A helical minibinder against a Cutibacterium TetR family regulator

The target is a transcriptional regulator of the TetR family from Cutibacterium, and the sequence used may represent only one domain of it. Every structure and binding effect described here is predicted by computer, not measured.

Target sequence: MAQQMTAKGHHRRQKLIQSAASLLSSGGPRAVTMRAAARLADLSPSSTVYYFDDREELLAEAAKLNIRAWAHIAEAIADEAENHHPETGTDEVIEYLIRAMISRPAPLLGHYLELISAGDNETISTAYRAGRGRLDNAISRILAVAKIPYPAELVIAVIDGGIVTALSEGRDPHATVETLLRQLISLPAYEPGPDSIGPAPPHSTEEESTKR

Starting design: GSDKFSEAEEEEMKTPEGRIRALQKLQEDIDDAKLMIEDTGDEYAAVAAAPASGDMTEADKQERLAGLKEDIRLLEAALGRYQRKYAQVYARM

In silico complex, binder last:
């Protein structure tokens, strides 16, 4: 079935994946069909079955592309945050965290529909779990700039929860998340215990956060 | 393509609910393939009906028709595979 791929074949396959990833972000898993991906990529319908065994394979590659793109955006923001020394403080880091999480190619509504619907599709959720580490690491890098001792997964959950709340209530997502992050950071420093909700916090090897 | 199920697919299909989900996924693949065959067949008919011109010679037209015929063959092979897999899962119900 599949032949040895040329550079042109790799390009066509990638176009189909990019089209499927766009459909996933804008319309959720049900928007992703072989037919729709081929149409959006301006390729023949047969190209889909030439490069992919079935819809699930295309969907897995689309989900993988999306989590990588989100991580890449967060990494770019983390690079920026690390380069704005020496006076970067909590206010700037909160803004970097928000930018890292809300700067997406798709509207926030589509993005959160994609994330929520992933729980109903093992193919998508497997791809997201496999790719999650880069996103977590980028957020940890931003937190480290102001020596904020919380694990990235906790901070991400607070941001995601704030965005979902804002979307469902017609509130501004940026302002809602900013308020929640200020509240989180004002709590006593996180100490790992027997029931830690994520990986060992970075502060076990870093200085504690200081306020100015 | 393969008529075999992956290890993950076989694990899911150990339960009646998992087999129902597998049938649903295969039905989506079947429906999608049928629509793509229809689209390609419609294009074939349109190209076949169009007169040759300076921009598309009779040789160009015949080459495009042959390509569309090959496209249909590939789509029909995929449809057949999905239908055989569907029957395999259904037999396990």
């Amino acid at each position: 079935m599949a032949q040895q791929m040329t550079a042109k074949g790799h390009h066509r396959r990638q176009k189909l994946i990019q089209s499927a990833a766009s459909l996933l972000s804008s319309g959720g898993p049900r928007a992703v069909t072989m037919r729709a991906a081929a149409r959006l990529a301006d390729l023949s319908p047969s190209s889909t079955v030439y490069y992919f065994d079935d819809r699930e394979e295309l969907l897995a590659e689309a989900a993988k592309l999306n989590i990588r793109a989100w991580a890449h955006i967060a990494e770019a923001i983390a690079d920026e945050a690390e380069n704005h020394h020496p006076e970067t403080g909590t206010d700037e880091v909160i803004e970097y965290l928000i930018r890292a999480m809300i700067s997406r190619p798709a509207p926030l509504l589509g993005h959160y529909l994609e994330l929520i619907s992933a729980g109903d599709n093992e193919t998508i959720s497997t791809a997201y779990r496999a790719g999650r580490g880069r996103l977590d690491n980028a957020i940890s890098r931003i937190l480290a700039v102001a020596k904020i001792p919380y694990p990235a997964e906790l901070v991400i959950a607070v941001i995601d929860g704030g965005i979902v709340t804002a979307l469902s209530e017609g509130r501004d997502p940026h302002a809602t998340v900013e308020t929640l992050l200020r509240q989180l950071i004002s709590l006593p420093a996180y100490e790992p215990g027997p029931d830690s909700i994520g990986p060992a916090p970075p502060h076990s090897t870093e200085e504690e956060s200081t306020k100015r | 393509g393969s008529d075999k199920f992956s290890e993950a697919e076989e694990e899911e299909m150990k339960t009646p609910e998992g087999r129902i989900r597998a049938l649903q996924k295969l039905q989506e693949d079947i429906d999608d393939a049928k629509l793509m065959i229809e689209d390609t067949g419609d294009e074939y008919a349109a190209v076949a009906a169009a007169p040759a011109s300076g921009d598309m010679t009779e040789a160009d037209k015949q080459e495009r028709l042959a390509g569309l015929k090959e496209d249909i063959r590939l789509l029909e092979a995929a449809l057949g595979r999905y239908q055989r897999k569907y029957a395999q899962v259904y037999a396990r119900m």

The starting design is a 93-residue minibinder that meets the target mainly through its second and third helices. On helix 2, D32 hydrogen-bonds to the backbone of target M34 and R35, L35 rests against target R35, and M36 lies across target M34, R35 and P45. Binder D39 forms salt bridges with target R35 and R39. Earlier in the helix, K25 touches target E56, E28 pairs with target R55, and D29 bonds to the backbone of that arginine.

On helix 3, D71 hydrogen-bonds to target S46, L75 covers target P45, S46 and V49, and A78 touches the same valine. Binder R81 and Y82 bond to the backbone of target D53. Binder D29 and E9, the latter on helix 1, lie near the like charge of target D54. Each step alters the binder and is compared with the baseline, the best design up to that point.

Step 1. The binder carrying I20L and R81K is predicted to outperform the starting design. Position 20, on helix 2, has no steady target contact with either side chain. On helix 3, lysine keeps the positive charge of R81 and its hydrogen bond to the backbone of target D53. The contacts do not explain the gain, and neither substitution can be credited alone. Both enter the baseline.

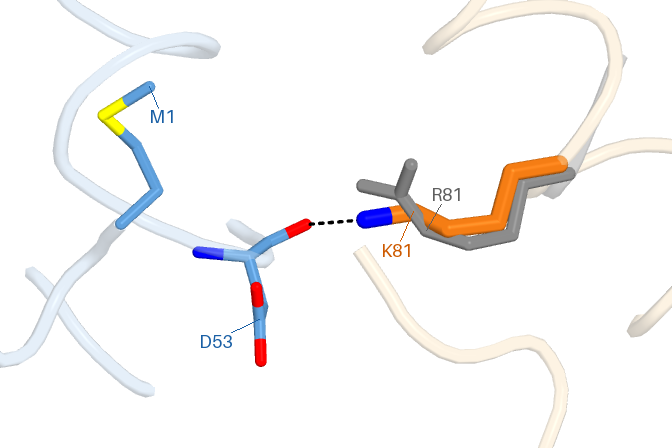
R81K near target M1 and D53, with the old side chain in gray, the new one in orange and target residues in blue. Here and below, any dashes link polar atoms that lie close in one sampled model; some don't hold up in repeat predictions, and the text doesn't count them.

Step 2. Together, D32E and L35Q are expected to weaken binding greatly. The longer E32 still bonds to the backbone of target M34 and R35 and now touches target T33, but the polar Q35 gives up leucine's contact with target R35. Elsewhere on helix 2, E28 and D29 lose their bonds to target R55, and binder D39 loses its salt bridge to target R39. The pair seems to unseat much of the helix, and it is discarded.

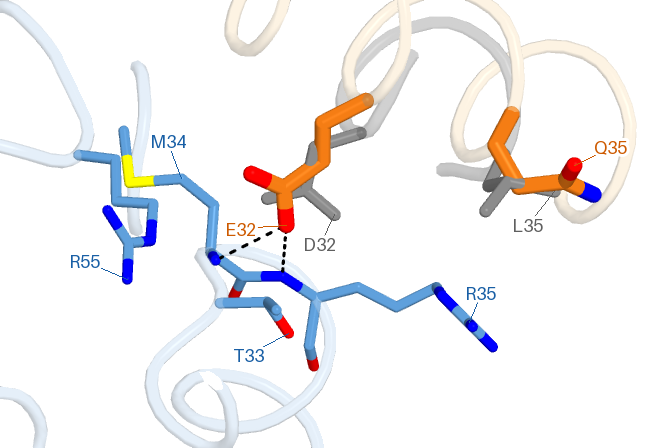
D32E and L35Q beside target T33, M34, R35 and R55.

Step 3. The predicted affinity conferred by E28L exceeds that of the baseline. On helix 2, a glutamate that forms a salt bridge with target R55 gives way to a leucine that only grazes it. An exposed ion pair often contributes little, because both partners are well solvated when apart. Leucine may also steady the helix or relieve its crowding of negative charge, although the contacts establish neither. E28L is carried forward.

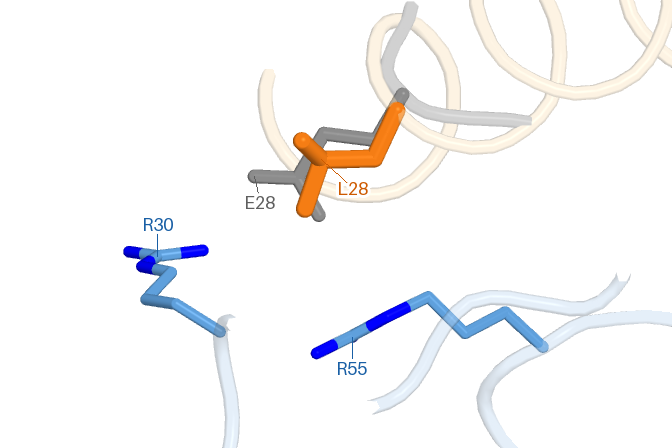
E28L with target R30 and R55.

Step 4. In terms of predicted binding, E9D is neither a clear gain nor a clear loss. The shorter aspartate on helix 1 no longer sits near target D54 and has no steady target contact. Removing this apparent repulsion brings no evident benefit, which suggests that it is weak to begin with. The baseline keeps E9.

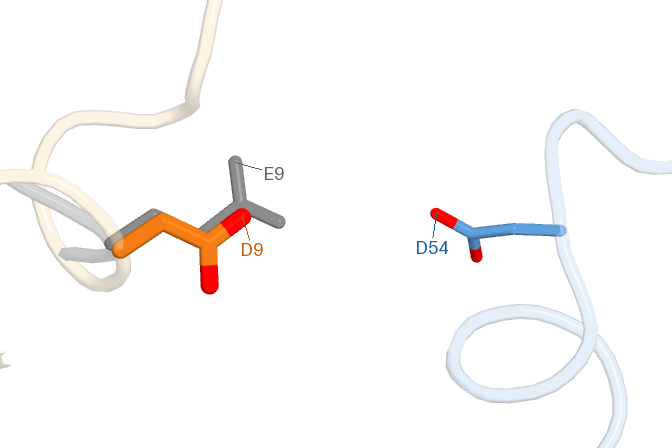
E9D and target D54.

Step 5. With K25R, the modelled binder roughly matches the baseline. Arginine lies against target E56 just as lysine does. Both offer a long, positively charged side chain to an acidic neighbour, and this helix 2 site appears indifferent between them. K25 stays.

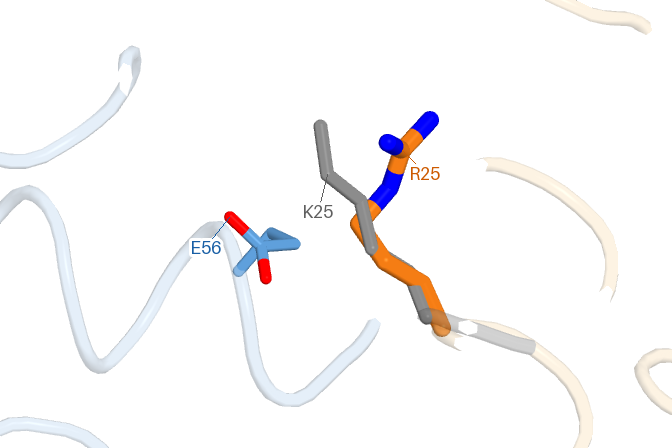
K25R next to target E56.

Step 6. D32V is expected to weaken binding severely. In the baseline, the aspartate touches target T33 and M34 and bonds to the backbone of M34 and R35, whereas the variant cannot be placed on the target with confidence. These target residues lie at the start of a helix, where free backbone NH groups welcome a carboxylate. Valine cannot accept such hydrogen bonds, a likely cause of the loss. D32 is retained.

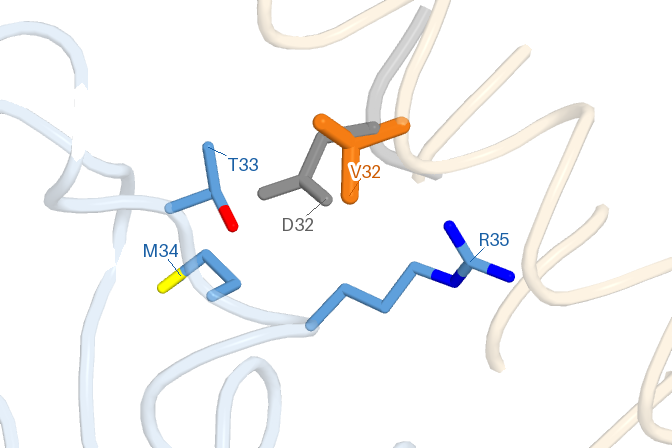
D32V laid onto the baseline's pose, beside target T33, M34 and R35.

Step 7. The computed affinity with D32S trails that of the baseline by a wide margin. Again no reliable binding mode emerges. Serine can form hydrogen bonds, but it is shorter than aspartate and uncharged, so polarity alone seems insufficient to hold the backbone of target M34 and R35. The baseline is unchanged.

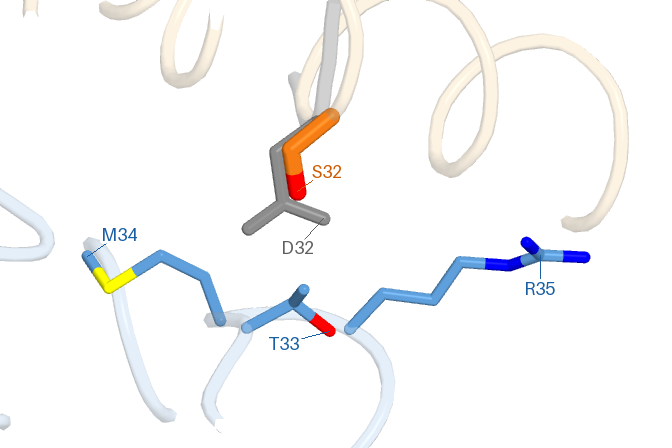
D32S with target T33, M34 and R35.

Step 8. In predicted binding, the combination of D29W and L75Y falls far behind the baseline. Tryptophan replaces the aspartate that bonds to the backbone of target R55, and tyrosine replaces the leucine fitted against target P45, S46 and V49. The placement of the variant is uncertain. Either large ring could obstruct a close approach, but their effects cannot be separated, and neither is kept.

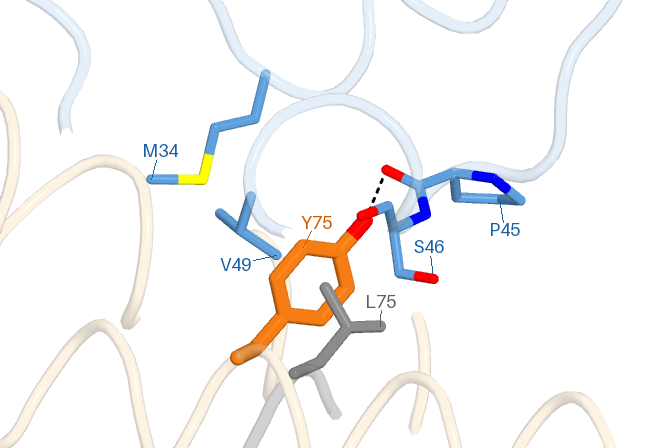
L75Y among target M34, P45, S46 and V49.

Step 9. The binder carrying L75A is predicted to underperform the baseline badly. It has no trustworthy position on the target. A methyl group probably cannot reach across target P45, S46 and V49 as leucine does, leaving helix 3 without its main nonpolar support. L75 remains.

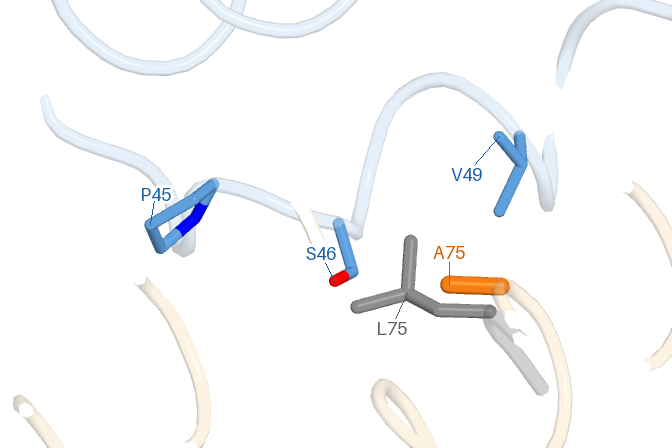
L75A facing target P45, S46 and V49.

Step 10. L28Y with D32L is expected to reduce binding sharply. The baseline's L28 only brushes target R55, while D32 holds the backbone of target M34 and R35; with both replaced, the model finds no convincing arrangement. The missing carboxylate is a plausible cause, given steps 6 and 7, but the part played by tyrosine is unknown. The pair is dropped.

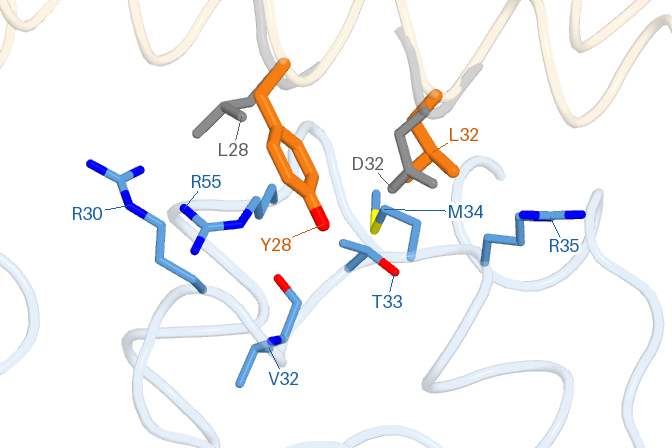
L28Y and D32L laid onto the baseline's pose, near target R30, T33, M34, R35 and R55.

Step 11. The affinity predicted for M93Q surpasses that of the baseline. This is the binder's last residue, in a loop, and neither methionine nor glutamine makes steady contact with the target. A polar side chain may suit an exposed chain end, but the interface offers no explanation. M93Q joins the baseline.

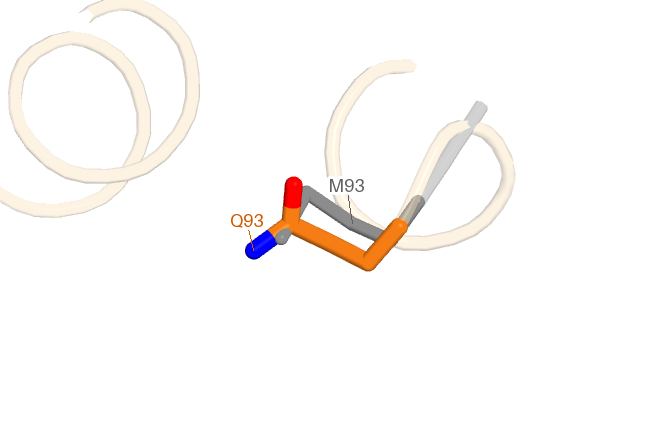
M93Q, with no target residue close enough to be drawn.

Step 12. For modelled binding, L35Y is a large step backward. Tyrosine at binder position 35 still rests on target R35, as leucine does, so the contact itself does not account for the loss. Since glutamine also fares poorly here, albeit alongside D32E, the site may prefer a nonpolar side chain of moderate size against the arginine's hydrocarbon stem. L35 is kept.

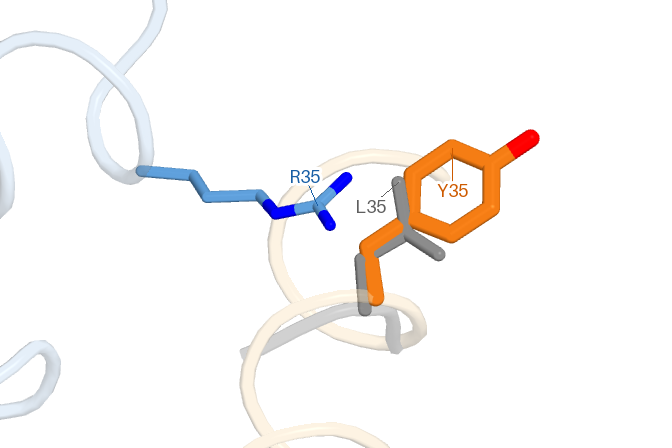
Binder substitution L35Y against target R35.

Step 13. With L75S, the binder is predicted to perform far below the baseline. Serine loses target P45 and scarcely reaches S46 and V49. Helix 2 adjusts as well: binder M36 picks up target V49, and D32 shifts its packing from target M34 to R35. As with alanine, a small side chain appears to leave this largely nonpolar patch underfilled. The substitution is not adopted.

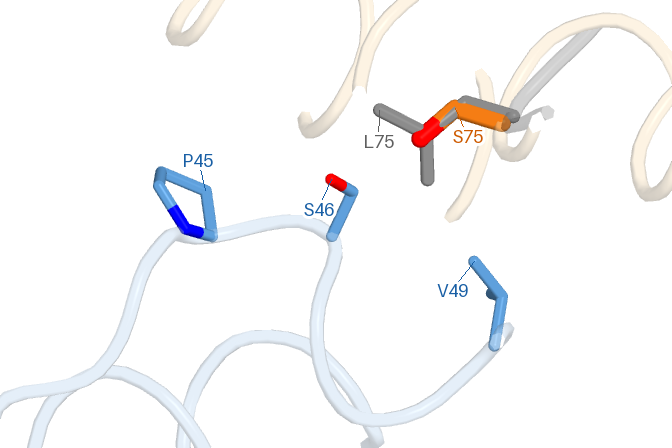
L75S opposite target P45, S46 and V49.

Step 14. A78L and Y82N together are expected to weaken binding. On helix 3, L78 meets target M34 instead of V49, and N82 loses tyrosine's bond to the backbone of target D53 and its contact with D54. The binder shifts, bringing R21 against target D120 and L28 against target R30 and R55, while D29 loses its bond to the R55 backbone. Added bulk at 78, lost reach at 82 or both may be responsible. The baseline stands.

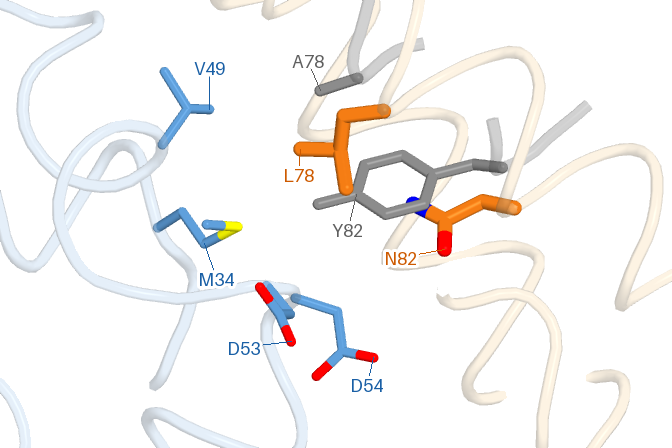
A78L and Y82N with target M34, V49, D53 and D54.

Step 15. The predicted affinity conferred by D29N and M36I falls short of the baseline's. N29 keeps the bond to the backbone of target R55 without placing a like charge near D54, and I36 adds target S46 to methionine's contacts. Binder L28, T40 and D71 also gain contacts, with target R55, S46 and Y50 respectively. However, L75 leaves target P45 and A78 leaves V49, so poorer seating of helix 3 may outweigh the gains. Neither substitution is tested alone, and both are set aside.

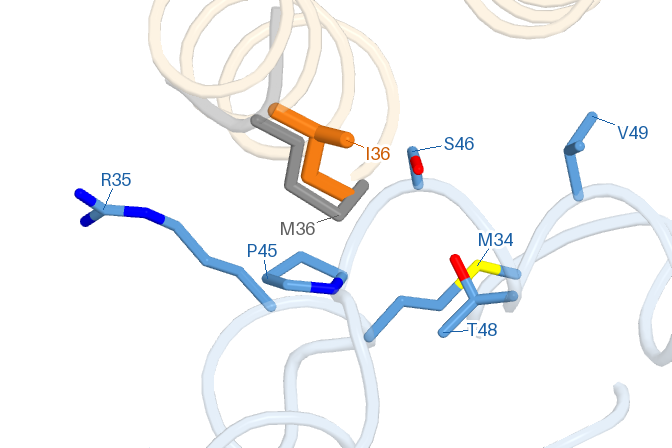
M36I among target M34, R35, P45, S46, T48 and V49.

Step 16. In terms of computed binding, D71E is about level with the baseline. Glutamate on helix 3 still touches target S46 but loses aspartate's hydrogen bond to it, while binder D29 gains contact with target D54. That hydrogen bond therefore seems dispensable. The baseline keeps D71.

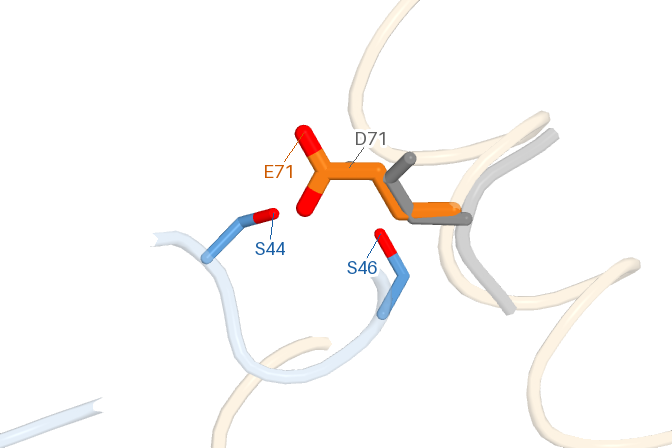
D71E near target S44 and S46.

Step 17. The binder carrying D32L alone is predicted to bind far more poorly than the baseline. No dependable complex is obtained. Leucine resembles aspartate in shape but cannot bond to the backbone of target M34 and R35, which points to chemistry rather than bulk. This substitution could by itself account for the result of step 10. D32 stays.

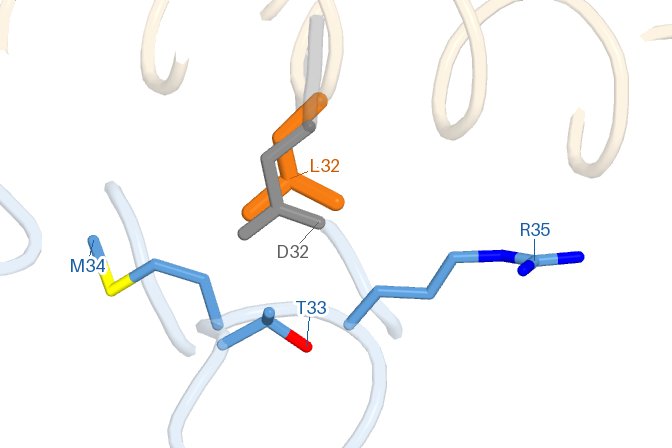
D32L laid onto the baseline's pose, with target T33, M34 and R35.

The best design overall is the one reached in step 11, carrying I20L, E28L, R81K and M93Q. It is predicted to bind far better than the starting design, with a confidently modelled interface that preserves most of the original contacts and includes a backbone hydrogen bond from binder G1 to target D53.

Final design: GSDKFSEAEEEEMKTPEGRLRALQKLQLDIDDAKLMIEDTGDEYAAVAAAPASGDMTEADKQERLAGLKEDIRLLEAALGKYQRKYAQVYARQ

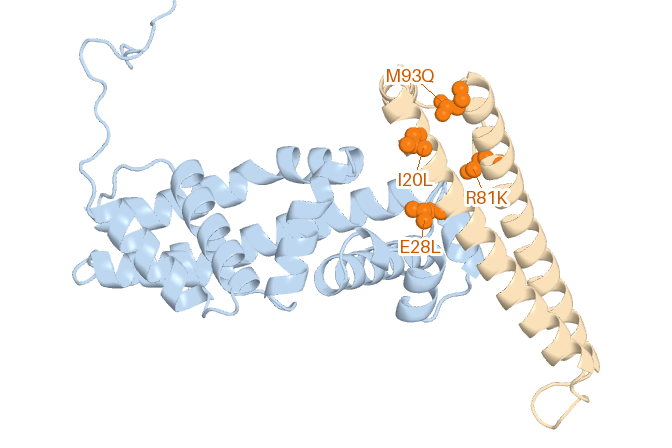
The whole final complex, with the target in pale blue, the binder in pale orange and the side chains that differ from the start as orange spheres.

For this target, the predictions favor an aspartate at binder position 32, facing the backbone of target M34 and R35, and a leucine at 75, covering target P45, S46 and V49. They also favor leucine over tyrosine at binder position 35. Around this core, the best design keeps M36 on target M34, R35 and P45, binder D39 paired with target R35 and R39, and D29, K81 and Y82 bonded to the backbone of the target's D53 to R55 stretch, with a small A78 against target V49. The evidence for these is less direct, because they change only in pairs or not at all.

The periphery is more forgiving in the models: lysine or arginine serves at 25, either acid serves at 9 and 71, and leucine at 28 is preferred to a salt-bridging glutamate. The changes to avoid are removing the carboxylate at 32, shrinking the side chain at 75 and placing tyrosine at 35, along with the paired substitutions that disturb how helices 2 and 3 sit on the target.